The target is a Gcp-like domain-containing protein from Katanobacteria. The site is a mostly helical surface with flanking loops, against which a 63-residue minibinder lays its three helices.

Target sequence: MSMKQHERSQYTVLIDSRQRVNKIVQLRLDGNVVDKLSGDIDIVVSLKFLLDKNGLTVSDISQFSAVSGEGSFTGIRVGHTIASVLNWVNGADPYNINPLKYFREPNIQIS

Starting binder: MEEELRRIVRDFLERLEEAPPSEIKDLTKDFIKSMKKAAPDMPKERLVEIVEEVGKEFEKEQQ

Folding the sequences together gives this model.
Amino acid sequence: MSMKQHERSQYTVLIDSRQRVNKIVQLRLDGNVVDKLSGDIDIVVSLKFLLDKNGLTVSDISQFSAVSGEGSFTGIRVGHTIASVLNWVNGADPYNINPLKYFREPNIQIS
Amino acid sequence: MEEELRRIVRDFLERLEEAPPSEIKDLTKDFIKSMKKAAPDMPKERLVEIVEEVGKEFEKEQQ
């Protein structure tokens, strides 16, 4: 059972850089993925494109998060660093950026 | 000025690779402090671009 709060519309971004040549940038509204880019991408370039496409700027994003777990150790750290800096420039918390919970964005095949 | 920022980002990434999880928050605080000090007038968009450029280089070196 998932509890989502919709008291205000809230855009967030999730950066998944666990796989060096298949990185993912997700734009989420109230926790739901509304757009994404993936592949052998530049995270920041892709983020700018994704935001522009959706009529948003970095300042519209309330929190940037980075996925941790199995995968490219270096890639995960780079994703962490990018998310930290993005939160910092937005005036958000740059120090607690790893998502804690959702393995459960389900419809995507794991292997 | 950009050269010093690149060095700060690289040093941070190198430290992150060696750090236990309990140290990551303090390392990130030191990193942000260093970035602020090195380039107080740099456009924030450029800061983020520099971080990505260094991160990409770092990943290639680890291959």
């Amino acid at each position: 059972m998932s509890m989502k709060q919709h008291e205000r519309s809230q855009y967030t971004v999730l950066i998944d850089s666990r796989q060096r040549v298949n990185k993912i940038v997700q734009l989420r509204l109230d926790g739901n993925v509304v757009d994404k880019l993936s592949g052998d991408i530049d995270i920041v370039v892709s983020l700018k494109f994704l935001l522009d496409k959706n009529g948003l700027t970095v300042s519209d994003i309330s929190q940037f998060s980075a996925v941790s777990g199995e995968g490219s150790f270096t890639g995960i750290r780079v994703g962490h660093t990018i998310a930290s800096v993005l939160n910092w420039v937005n005036g958000a918390d740059p120090y607690n950026i790893n998502p804690l919970k959702y393995f459960r964005e389900p419809n995507i095949q794991i292997s | 000025m950009e050269e010093e920022l690149r060095r700060i980002v690289r040093d941070f990434l190198e430290r992150l690779e060696e750090a236990p999880p309990s140290e990551i928050k303090d390392l990130t605080k030191d990193f942000i402090k260093s970035m602020k000090k090195a380039a107080p007038d740099m456009p924030k968009e450029r800061l983020v671009e520099i971080v990505e450029e260094v991160g990409k280089e770092f990943e290639k070196e680890q291959q």

All structures here are computed, and each shift in binding is a structure prediction model's assessment of the interface, not a measurement. Every trial changes binder residues in the running best, which at first is the starting design.

## Trial 1

What do L13M and L16E in helix 1 do together with E52V in helix 3?

Result: Predicted affinity falls sharply, and the changes are dropped. M13 adds contact with target T81, and E16 hydrogen-bonds to target H80 and T81. However, valine cannot make E52's hydrogen bonds to the backbone of target I43, V44 and V45. That loss may matter, as may putting a charge in place of L16.

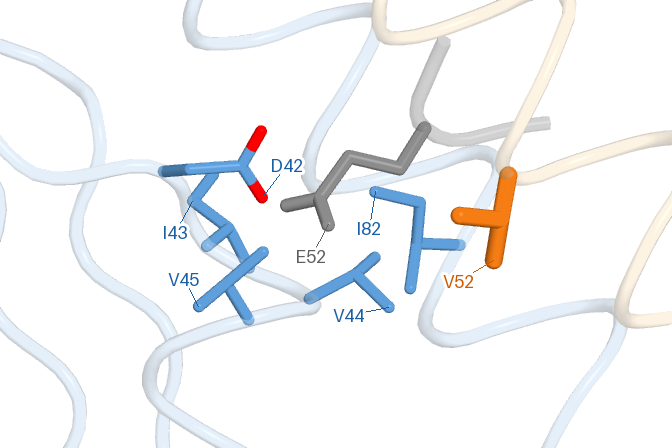
E52V beside target D42, I43, V44 and V45, with the old side chain gray, the new one orange and target residues blue. Throughout, dashed lines are the polar contacts of just the one model drawn; the description keeps to bonds found in a majority of the models.

## Trial 2

How does the binder fare with K25L in helix 2 and K56E in helix 3?

Result: Predicted binding is weaker, so the starting design stays. L25 rests against target Y95, which K25 only grazes. K56's salt bridge with target D42 gives way to two negative charges close together, a likely cost.

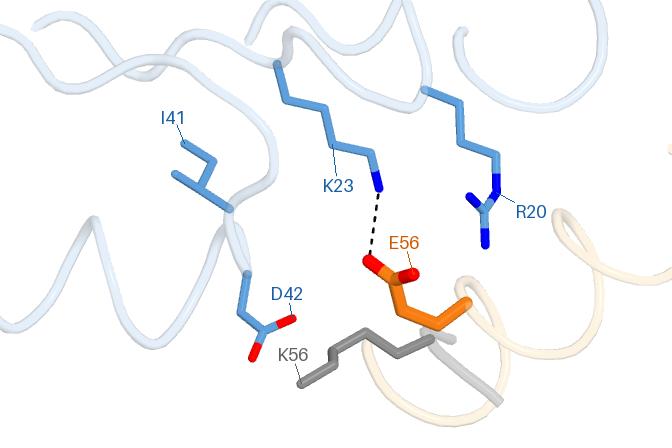
K56E with target R20, K23, I41 and D42.

## Trial 3

What follows from I24L and K36Q in helix 2, plus L47Y in helix 3?

Result: Predicted affinity is about the same, and none is kept. L24 reaches target L100, whereas I24 brushes target H80. Q36 and Y47 lie against target W88 like their predecessors, suggesting that this broad ring accepts varied neighbors.

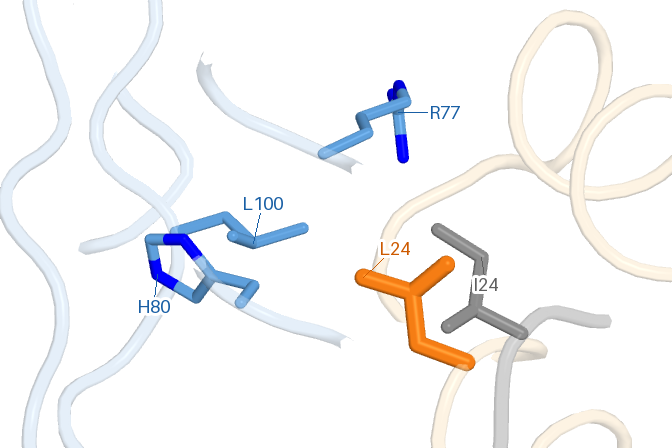
I24L with target R77, H80 and L100.

## Trial 4

What happens with the shorter side chains of K25V and K56A?

Result: The modelled interaction gets weaker, and both are discarded. V25, like the lysine, hardly meets target Y95, while A56 loses the salt bridge to target D42. Together with trial 2, this suggests that a positive charge at 56 is useful, though both trials also change position 25.

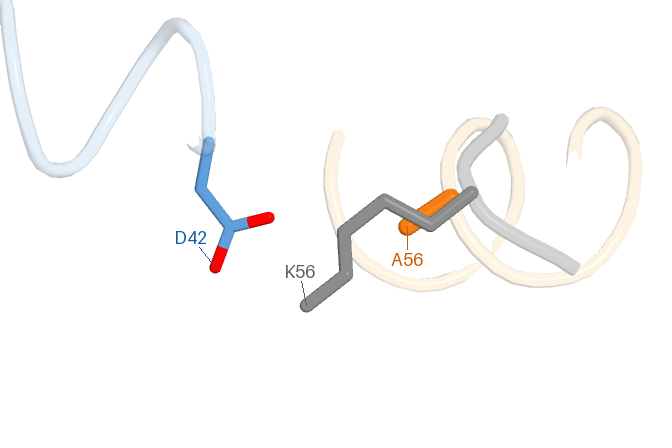
K56A with target D42.

## Trial 5

How are K44H and E59I, both in helix 3, received?

Result: The pair is strongly disfavored by the calculation and is dropped. The model cannot place this binder with confidence, so its contacts are unknown. Beforehand, K44 touches target V89, and E59 forms a salt bridge with target K23 while lying against target T74, G75 and V78. Isoleucine cannot supply that charge, which may contribute.

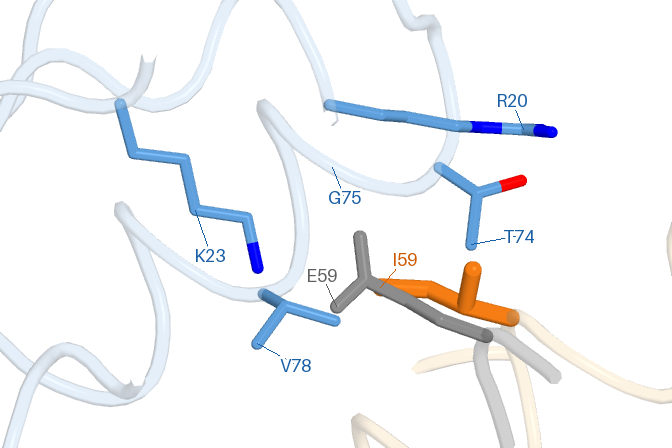
E59I with target R20, K23, T74, G75 and V78.

## Trial 6

What comes of L13F in helix 1 and P21D in helix 2?

Result: Predicted affinity rises, and both changes enter the running best. The larger F13 covers target T81 as well as V78. Where proline had no lasting contact, D21 forms a salt bridge with target R77, which also gains contact with binder I24 and a backbone hydrogen bond with binder A19. Fuller packing and charge pairing could each help.

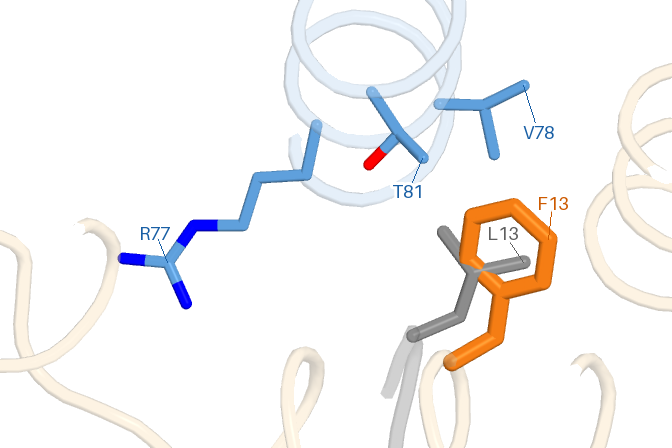
L13F with target R77, V78 and T81.

## Trial 7

What is the effect of F12H in helix 1 with E52S in helix 3?

Result: Predicted binding is stronger, and this becomes the running best. H12 keeps a ring against target T81 and adds a hydrogen bond to it. S52 gives up glutamate's hydrogen bonds to the target backbone but removes a negative charge beside target D42. Valine also removed that charge in trial 1, so either the small, polar serine fits better or the accompanying changes make the difference.

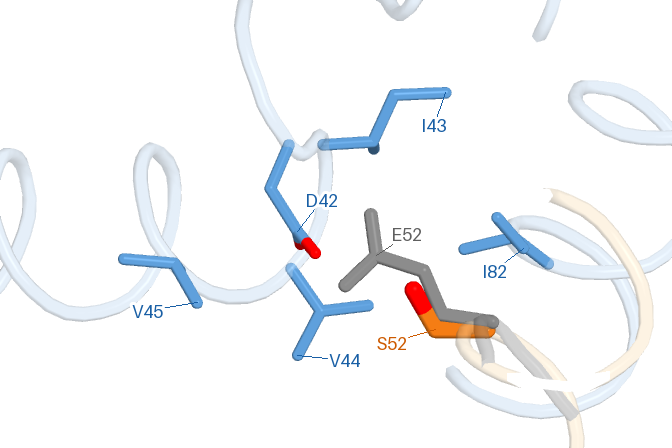
E52S with target D42, I43, V44 and I82.

## Trial 8

How does the design respond to L16Y, D21I and K44E, one in each helix?

Result: The modelled interaction gets much weaker, and the running best stands. Y16 adds a hydrogen bond to target H80, and E44 still touches target V89. But I21 loses the salt bridge to target R77, and binder A19 and I24 lose hold of that arginine too. Disruption around it is a plausible cause.

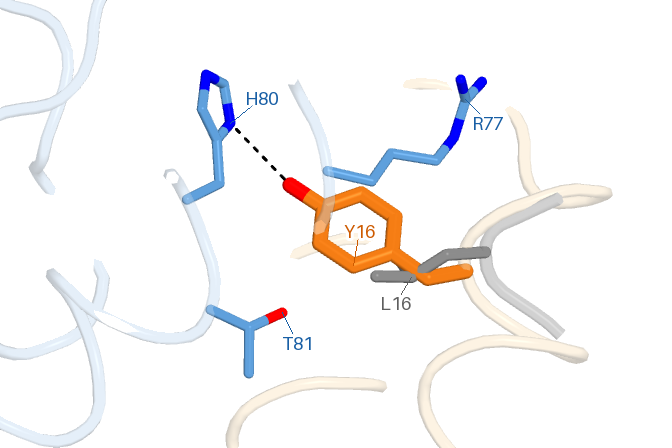
L16Y with target R77, H80 and T81.

## Trial 9

What do F13Y and K44N do?

Result: Predicted affinity hardly moves, and neither is adopted. Y13 covers target V78 and T81 as phenylalanine does, with no hydrogen bond to the target from its hydroxyl. N44 keeps the contact with target V89. The ring seems to be the useful part at 13.

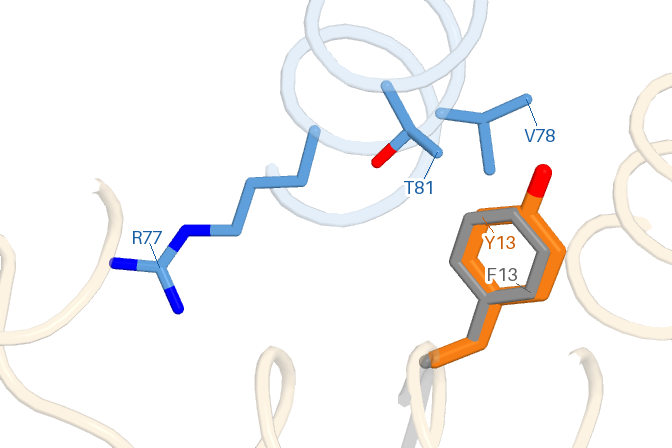
F13Y with target R77, V78 and T81.

## Trial 10

What if K44N is paired with K29R in helix 2?

Result: The calculation shows no clear preference, so the running best is retained. R29, another long, positive side chain, lies on target Y95 as lysine does. N44 again meets target V89, suggesting that position 44 can do without a charge.

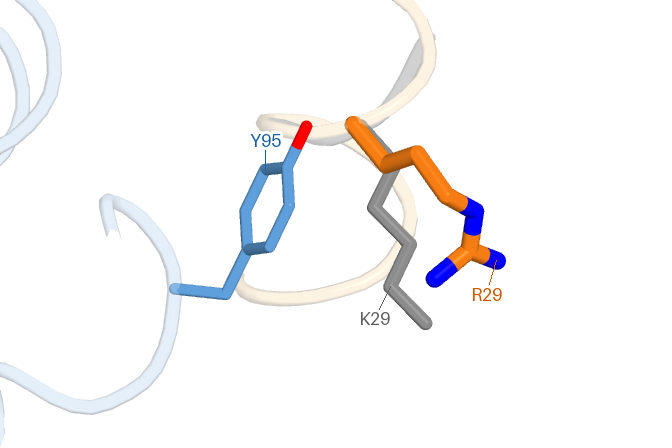
K29R with target Y95.

## Trial 11

Where do K25N and K44L take the design?

Result: Predicted binding is weaker, and both are set aside. K25, which lies against target Y95 in the running best, becomes an asparagine that hydrogen-bonds to that residue's backbone. L44 still touches target V89, but binder V48 and V51 lose contact with target V89 and V85, respectively. The new bond may not repay the lost packing.

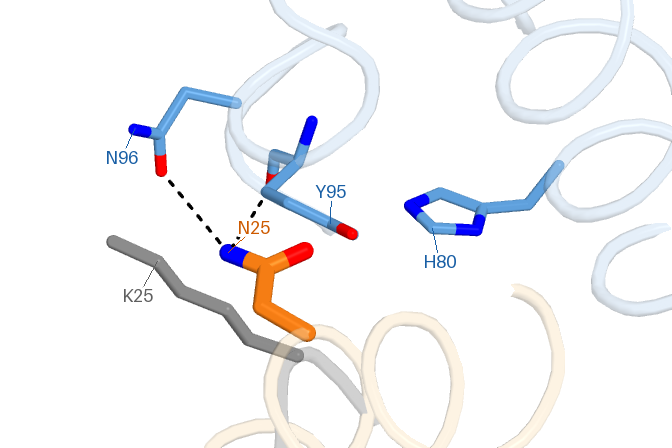
K25N with target H80, Y95 and N96.

## Trial 12

What is the outcome of F13A, K44D and E59A?

Result: Predicted affinity falls steeply, and the changes are not kept. A13 is too short to cover target V78 and T81. A59 loses the salt bridge to target K23 and only skims target T74, while D44 maintains contact with target V89. The two alanines probably cost the most, though their shares cannot be separated.

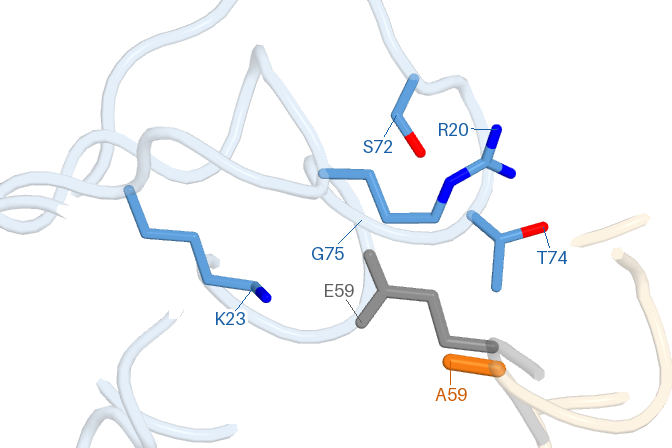
E59A with target R20, K23, T74 and G75.

## Trial 13

How do E18V in helix 1 and V48A and K56R in helix 3 play out?

Result: The set is favored by the calculation and becomes the running best. Position 18 has no lasting target contact before or after. A48 only brushes target V44, V85 and L86, giving up valine's firmer packing. R56 trades the salt bridge with target D42 for one with target D40, bonds to D40's backbone and lies along target I41 and D42.

Binder S52 now hydrogen-bonds to target D42 and the backbone of target I43 and V44. Arginine's reach may build this network, or the smaller alanine may let the helix settle.

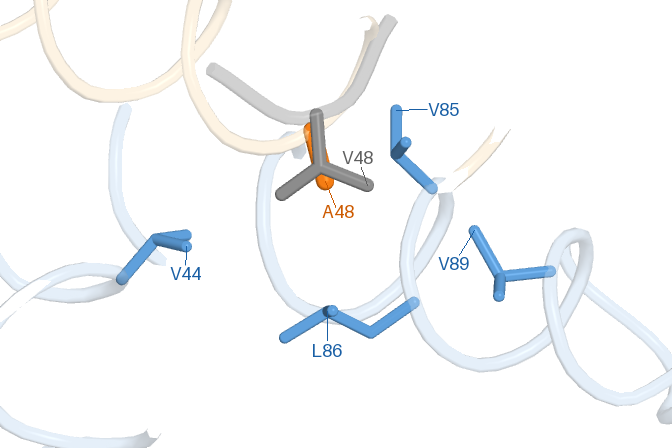
V48A with target V44, V85, L86 and V89.

## Trial 14

What about P20A, in the loop after helix 1, with K44L?

Result: The modelled interaction gets weaker, and both are dropped. Position 20 scarcely touches target R77 either way, and L44 meets target W88 and V89 as lysine does. The contacts do not explain the decline, although K44L also appears in trial 11.

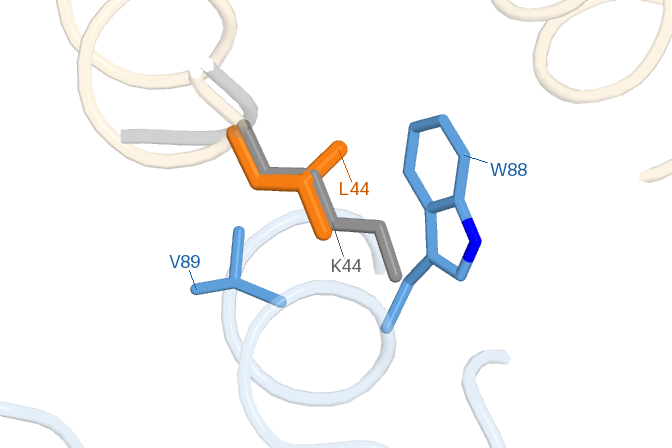
K44L with target W88 and V89.

## Trial 15

What happens when K29R is combined with E53Q in helix 3?

Result: Predicted binding is essentially unchanged, as is the running best. R29 again preserves the contact with target Y95. Position 53 only grazes target D42, perhaps too lightly for removing its charge to matter.

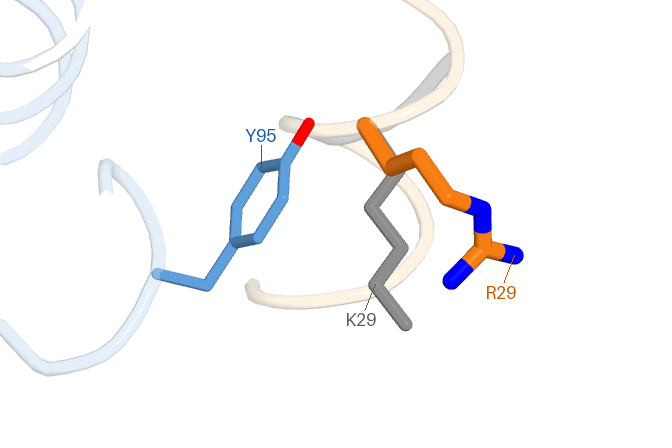
K29R with target Y95.

## Trial 16

What do L16F and K60Q, near the end of helix 3, bring?

Result: Predicted affinity falls a long way, and neither is kept. Q60, like the lysine, hardly reaches target R20. F16 adds contact with target H80, but binder I24 comes away from target R77. Tyrosine at 16 accompanied the same loss, suggesting that a ring crowds this spot.

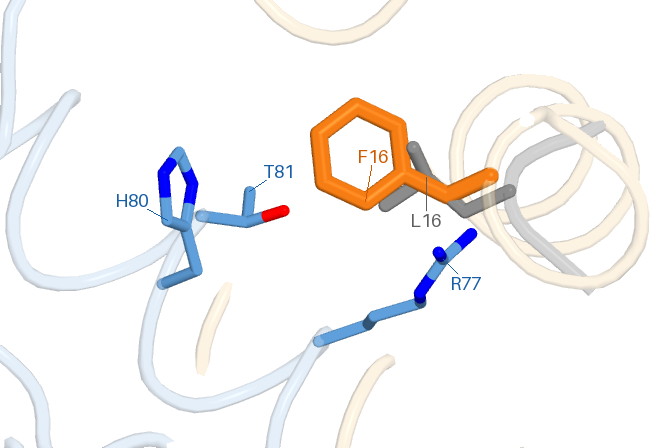
L16F with target R77, H80 and T81.

## Trial 17

How does the binder do with I24V and E53Q?

Result: The modelled interaction holds about level, and the running best stays. V24 touches target L100 instead of R77, while Q53 remains at the fringe of target D42. Losing I24's contact with the arginine therefore seems insufficient to explain trials 8 and 16.

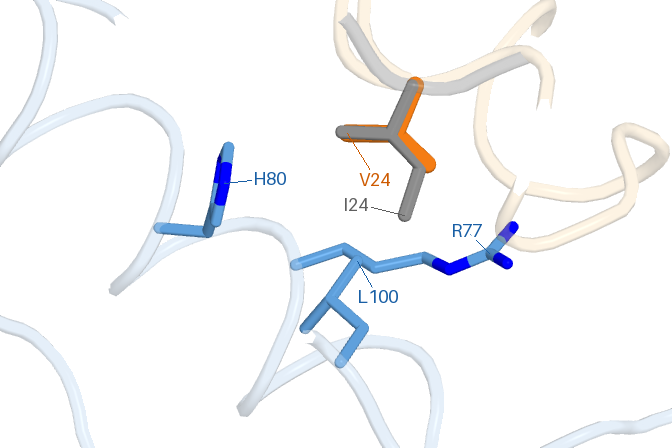
I24V with target R77, H80 and L100.

## What the target wants

The best design overall comes from trial 13 and carries F12H, L13F, E18V, P21D, V48A, E52S and K56R. Its predicted binding is much stronger than the starting design's, and its interface is modelled with confidence.

Final binder: MEEELRRIVRDHFERLEVAPDSEIKDLTKDFIKSMKKAAPDMPKERLAEIVSEVGREFEKEQQ

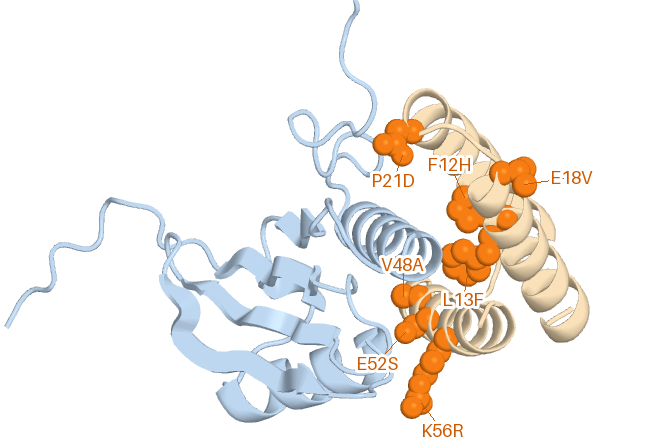
The final complex, with the target pale blue, the binder pale orange and side chains that differ from the start as orange spheres.

Because the changes come in groups, single-position preferences are inferences. Along target R77, V78 and T81, the predictions favor a hydrogen-bonding ring at binder position 12, an aromatic ring at 13, leucine at 16 and aspartate at 21. In helix 3, they favor a small, polar serine at 52 and a positive side chain at 56, facing target D40 and D42, with arginine in the best design. Glutamate at 59 supplies a partner for target K23.

Target W88 and Y95 offer broad packing surfaces for binder I32 and its neighbors. The calculation tolerates the substitutions tried at binder positions 24, 29, 36, 47 and 53, as well as asparagine at 44.

The predictions argue against alanine at 13, a ring or acid at 16, and removing the charges at 21, 56 or 59. Replacing K25, or putting leucine at 44, also accompanies weaker predicted binding each time, for less clear reasons.